# Mutating a minibinder against a bacterial acyl-CoA thioesterase

The target is acyl-CoA thioesterase from Paracoccus liaowanqingii.

Target sequence: MVISPIPTFRYPISISSEEIDAMGHVNNAVYLHWVQEAVVNYWRRNSPAEAQSEFLWVALKHEITYRIPLFFGDDVEALVTATGARGSRATFMTEFKRGSQLAADVRSVWGCVDAVTRRPRRISDDIAASFFE

Starting binder sequence: SLPDWGAVMGTAVVLMYESGQVTKDQFDRTLKVYKKAVKDNNKPNMTLAEIRAAQAQFREELRAEFGDEAPAIISYLDDWFNLTYGDD

Modelled complex:
Amino acid sequence: MVISPIPTFRYPISISSEEIDAMGHVNNAVYLHWVQEAVVNYWRRNSPAEAQSEFLWVALKHEITYRIPLFFGDDVEALVTATGARGSRATFMTEFKRGSQLAADVRSVWGCVDAVTRRPRRISDDIAASFFE
Amino acid sequence: SLPDWGAVMGTAVVLMYESGQVTKDQFDRTLKVYKKAVKDNNKPNMTLAEIRAAQAQFREELRAEFGDEAPAIISYLDDWFNLTYGDD
């Protein structure tokens, strides 16, 4: 079976002046917000509507490497790749790029949760296929 | 490093109540058992073995508190434990 190349979901990042710290660059904590936005938008774009109402996702872990600072006015894009799914867990890589420069990268683990009972749920093969085309 | 056991279980206890899976009385009693378990077992940078031992003791205390009601409560909390610390 031939699978398409692993999709990289592209999500534009709008840097607001409120996200700039006293040192003149984007506050390191803001990257977590961007990661969560980017991954949630990836889910919204790639999952069936029924799944979106039945399941929630909880972030379990983010490992962030900061490589270069970002500044107000920088043209930044998040590149999200779903890297695996097993049991109730899905893993993602998010790269924040300014043009060709990698400013930060984030490895994330997310848990799949029943929207009503708030219990962890196994990621079905159908949902896993929606993420990892 | 592994996620803090007390933080993970505390969140699970709250979610169990907020999602309507237990009564207010069950929540208050679970929270009391949880607070004691954290005081007795939780510390920075626990190994996985220590975390599993803390969870095992917490299960025993929940069984003592809840008797026949314990399996449902333990199952919910173990689902969160396994999501966080399980291999699969």

All structures here are predicted, and all binding outcomes are computed from them rather than measured.

## 1. S1L

With S1L in place, the binder is predicted to roughly match the parent sequence, the best design so far. Neither serine nor leucine at the binder's N-terminus makes a lasting contact with the target, so the added hydrophobic surface seems to have nothing to bury against. The parent keeps S1.

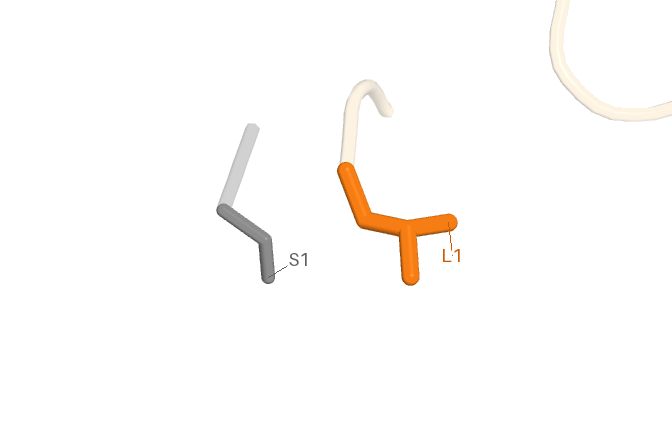
S1L, with the old side chain gray and the new one orange; target residues, blue in other close-ups, are too distant to be drawn. These views use one predicted model apiece and draw its polar contacts as dashes; only those that persist from model to model count as bonds in the text.

## 2. P3F

After P3F, the modelled complex stays about as strong as before. Proline in the binder's N-terminal loop has no consistent partner, whereas phenylalanine lies against target L60 and K61. A new contact need not bring a net gain, and the mutation is dropped.

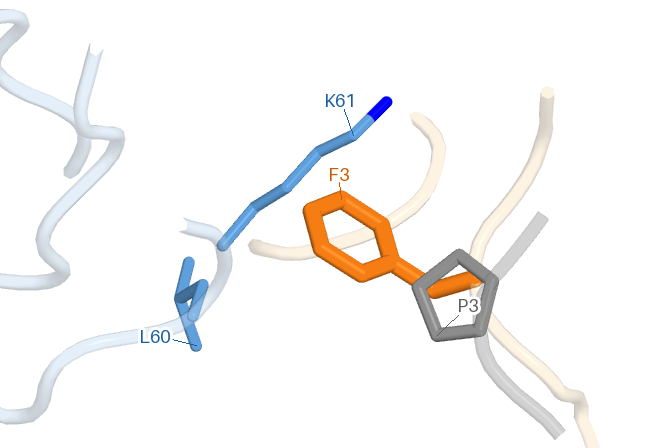
P3F beside target L60 and K61.

## 3. T84A

As for T84A, this mutant is predicted to bind more tightly, and it becomes the parent sequence. Position 84, in binder helix 4, hydrogen-bonds to target R89 through its backbone both before and after. The gains lie nearby: binder L83 now packs against R89, and the backbone of binder D87 hydrogen-bonds to target R86. Alanine is smaller and more helix-friendly than β-branched threonine, which may let this end of the helix settle against the target.

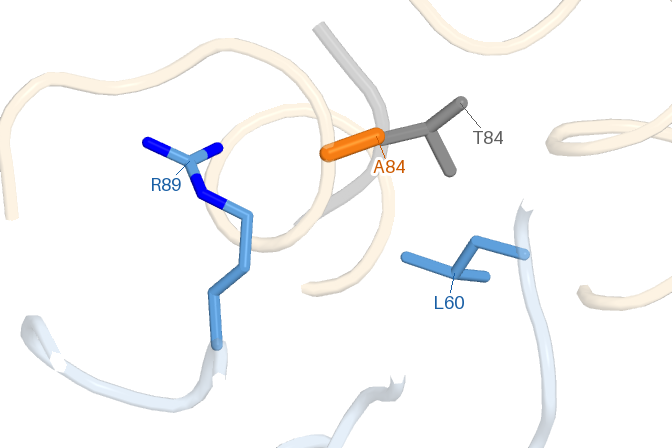
T84A with target L60 and R89.

## 4. D79Y + L83E + D87L

If the binder acquires D79Y + L83E + D87L, the complex is expected to be far less stable. In the parent's helix 4, D79 forms a salt bridge with target R119 and touches P120, while L83 nestles among target L60, S88, R89, G111 and P120. In the binder's tail, D87 bonds to target R86 through its backbone.

The mutant cannot be placed reliably on the target, so its contacts are unknown. Losing a salt bridge and putting a charge into a largely nonpolar site are both plausible costs, but their effects cannot be separated here. None of the mutations is kept.

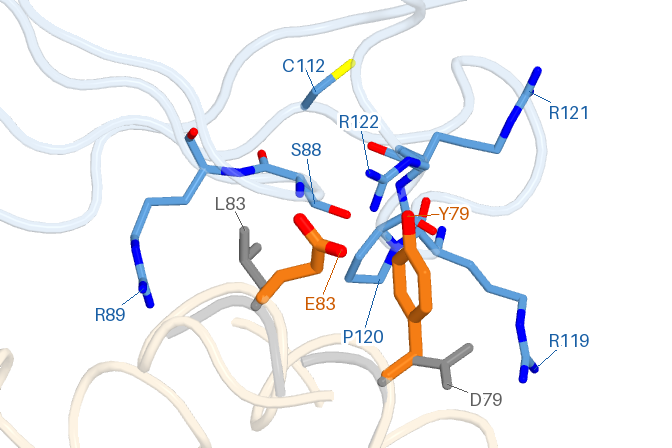
L83E and D79Y laid onto the parent's pose, near target residues including S88, R89, R119 and P120.

## 5. L15A + S19A + P44A

With L15A + S19A + P44A in place, the binder is predicted to outbind the parent sequence, and all three mutations carry forward. In binder helix 1, A15 rests against target R118 as leucine did. A19 gives up serine's hydrogen bond to the target T117 backbone but still touches T117 and R118. Binder loop position 44 makes no regular contact in either form.

Elsewhere, binder E18 gains a salt bridge with target R118, and binder S1 a hydrogen bond to target E63. Smaller side chains may let helix 1 fit the target loop better, although no single mutation can take the credit.

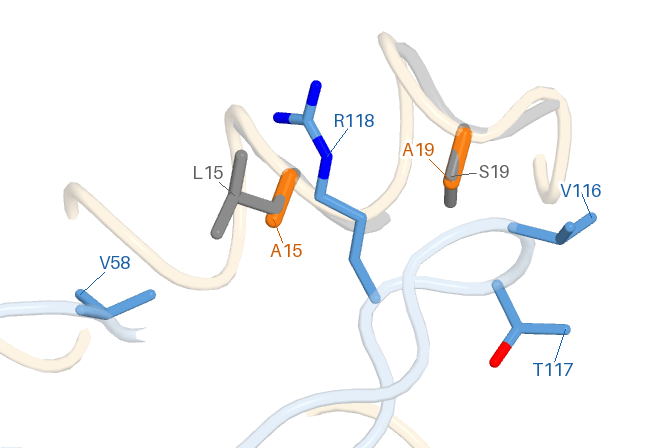
S19A and L15A with target V58, V116, T117 and R118.

## 6. S75D

Following S75D, the computed strength of the complex is about the same. In binder helix 4, serine's hydrogen bond to target R119 becomes a salt bridge. Binder D79 already pairs with that arginine, so another carboxylate may add too little to outweigh the cost of shedding its water. The parent retains S75.

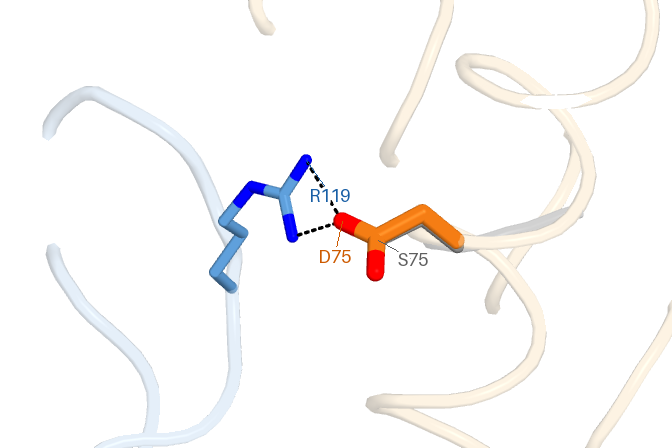
S75D next to target R119.

## 7. Q21M + N42P + S75D

In the case of Q21M + N42P + S75D, predicted binding is much like that of the parent sequence. In the binder's loops, M21 packs against target T117, which glutamine only grazes, and position 42 remains without a stable target contact. Binder D75 again forms a salt bridge with target R119. The contacts look somewhat better yet bring no clear benefit, and the parent is unchanged.

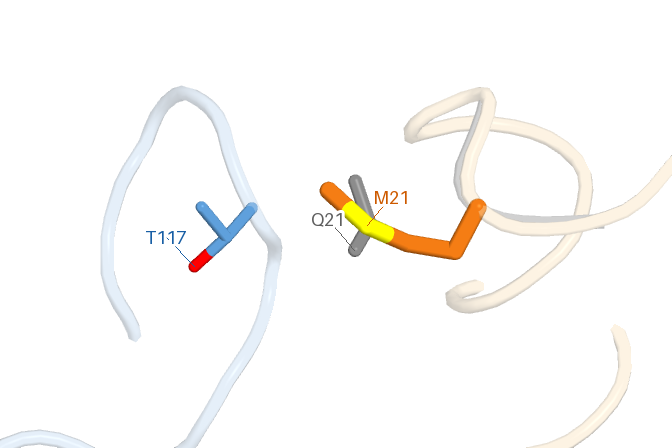
Q21M beside target T117.

## 8. A84T

Assuming the binder acquires A84T, the complex is predicted to be far less stable, so A84 stays. The restored threonine only brushes target L60 and R89, and the backbone hydrogen bond to R89 disappears. The binder's N-terminus also lets go: S1 loses its hydrogen bond to target E63, L2 its backbone bond to K61, and P3 its packing against L60.

Threonine does allow the R89 bond in the starting design, so its effect seems to depend on context. Here its extra bulk may shift the binder enough to disturb contacts far away in sequence.

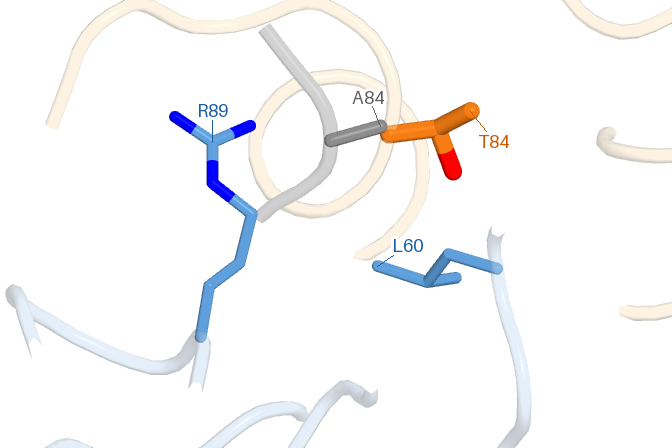
A84T with target L60 and R89.

## 9. Y76K

With Y76K in place, predicted binding falls far below that of the parent sequence, which keeps Y76. This helix 4 tyrosine hydrogen-bonds to the backbone of target T117 and R118 and lies against R119. The mutant has no dependable docked arrangement. Lysine probably cannot replace a rigid ring that holds a hydroxyl in position, and it brings positive charge to an arginine-rich loop.

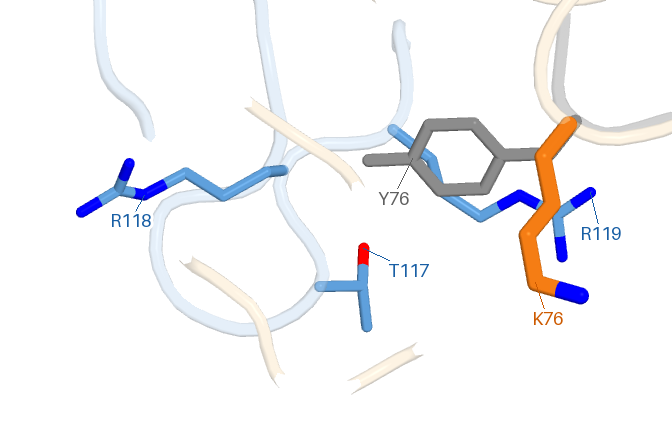
Y76K with target T117, R118 and R119.

## 10. L83N

Owing to L83N, the modelled complex weakens greatly, and the mutant is discarded. Binder L83 fills a site lined by target L60, S88, G111 and P120, while its backbone bonds to R89. With asparagine, the binder's placement becomes uncertain. This site likely needs a hydrophobic side chain, a reading that also fits mutant 4, which contains L83E.

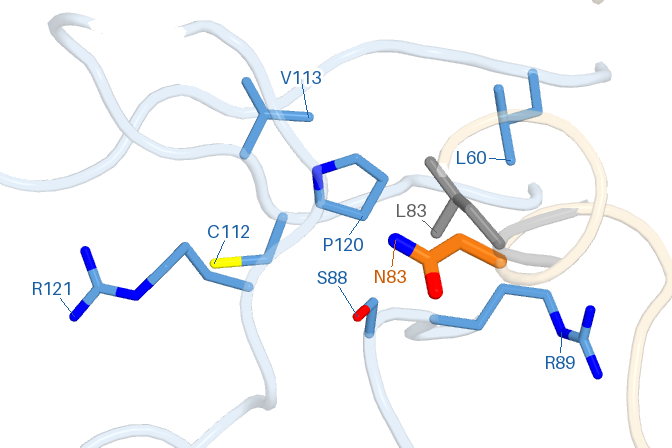
L83N laid onto the parent's pose, among target residues including L60, S88, R89 and P120.

## 11. P3V

Turning to P3V, the binder is predicted to hold the target more tightly, and this mutant becomes the parent sequence. By now, binder P3 already touches target L60. Valine keeps that contact and also reaches target V109, so its compact, branched side chain appears to suit this nonpolar patch on the target's strands. Phenylalanine reaches K61 instead of V109 and gives no gain, though mutant 2 has a different parent, which limits the comparison.

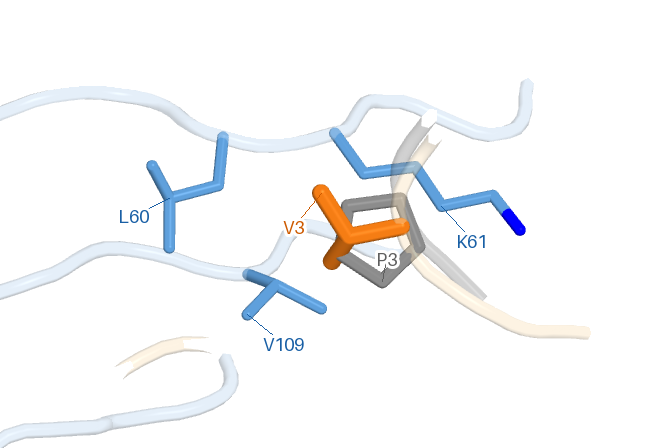
P3V with target L60, K61 and V109.

## 12. A84Q

Should the binder acquire A84Q, the complex is expected to be much less stable. Glutamine makes only glancing contact with target L60 and R89, and the backbone bond to R89 is lost. Binder S1 also loses its hydrogen bonds to target K61 and E63. Glutamine is not β-branched and is comfortable in helices, so the resemblance to A84T suggests that limited room is the main problem. A84 is retained.

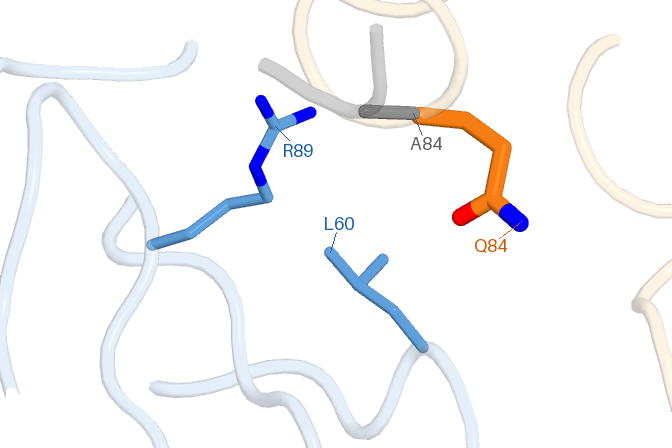
A84Q near target L60 and R89.

## 13. A19I + S75K + Y76A

Carrying A19I + S75K + Y76A, the binder is predicted to underperform the parent sequence by a wide margin, and the mutations are rejected. In the parent, A19 sits against target T117 and R118, S75 skims R119, and Y76 bonds to the backbone of that loop. No trustworthy binding geometry emerges for the mutant. Crowding at position 19, charge repulsion at 75 and loss of the tyrosine could each contribute.

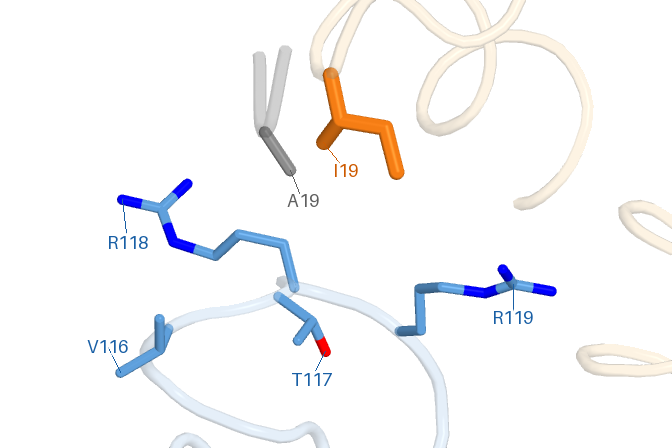
A19I with target V116, T117, R118 and R119.

## 14. A19Y + Y76D + W80V

As a result of A19Y + Y76D + W80V, the complex is computed to weaken sharply, so the parent stands. Alongside the contacts of binder A19 and Y76 with the target loop, the parent has W80 in helix 4, which covers target V58, V113 and P120 and hydrogen-bonds to the R118 backbone. Valine has neither the broad ring nor its NH donor. That loss may matter, but the mutant's position on the target is unresolved, and W80V is not isolated from its companions.

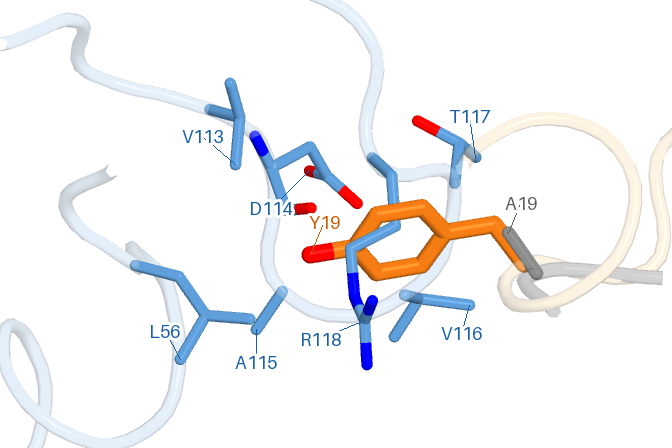
A19Y laid onto the parent's pose, with target L56 and V113 through R118.

## 15. A19L

As for A19L, predicted binding is far looser, and the parent keeps A19. Alanine in binder helix 1 fits against target T117 and R118, whereas the leucine mutant finds no convincing placement. Serine and alanine are both accommodated here, while every mutant with a larger residue fares much worse. This single mutation is the clearest evidence that space at position 19 is probably tight.

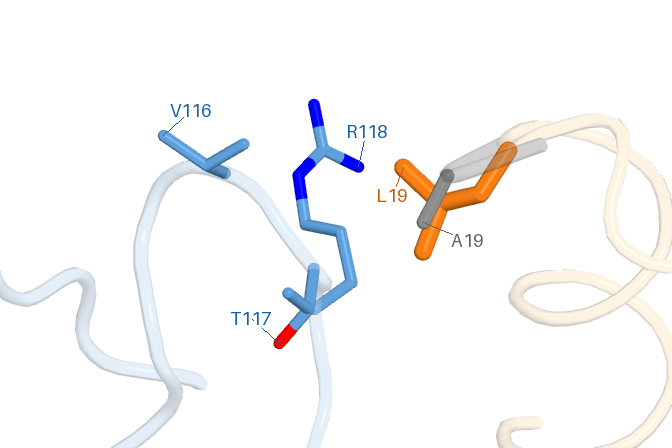
A19L beside target V116, T117 and R118.

## 16. D79E

Assuming the binder takes on D79E, the complex is predicted to be about as stable as before. Glutamate in helix 4 preserves the salt bridge with target R119 and the contact with P120. It adds packing against R119, while binder D87 loses its salt bridge with target R86. These changes may offset each other, and the parent keeps D79.

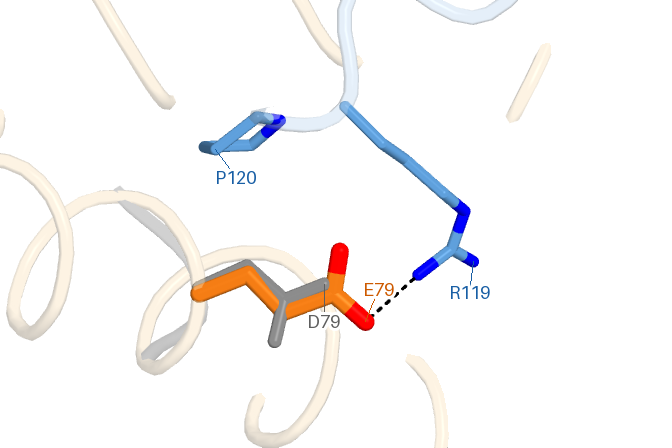
D79E with target R119 and P120.

## The final design and what the target favors

The best design is mutant 11, which carries P3V + L15A + S19A + P44A + T84A relative to the start. It is predicted to bind far better than the starting design, and its interface is modelled with confidence.

Final binder sequence: SLVDWGAVMGTAVVAMYEAGQVTKDQFDRTLKVYKKAVKDNNKANMTLAEIRAAQAQFREELRAEFGDEAPAIISYLDDWFNLAYGDD

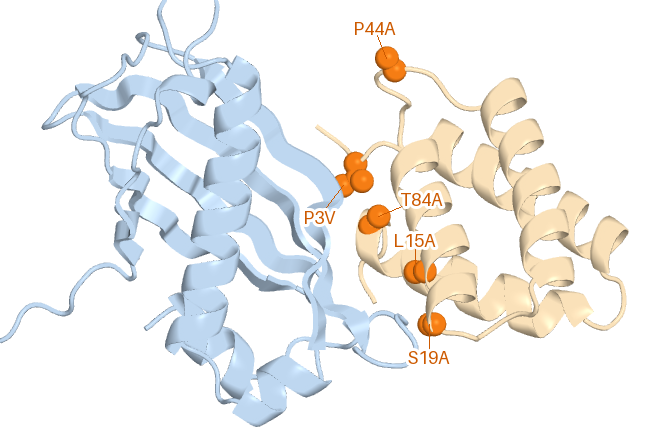
The final complex, with the target pale blue, the binder pale orange and side chains that differ from the start as orange spheres.

The predictions favor an interface built around binder helix 4. Tyrosine at 76 bonds to the backbone of target T117 and R118, and a hydrophobic leucine at 83 fills the site by target L60 and P120. Tryptophan at 80 supplies both packing and a hydrogen bond, although it is never mutated alone. Either acidic residue serves at 79, opposite target R119.

Around this core, the predictions favor alanine at binder positions 19 and 84, and valine at 3 to reach target L60 and V109. Polar contacts complete the modelled interface: binder S1 and L2 engage the target strand bearing K61 and E63, while binder E18 and D87 pair with target R118 and R86, respectively.

The predictions argue against bulk at binder positions 19 and 84, a polar side chain at 83, and replacing the tyrosine at 76. An extra salt bridge from position 75 brings no clear predicted gain, so this target appears to reward a close fit more than added charge.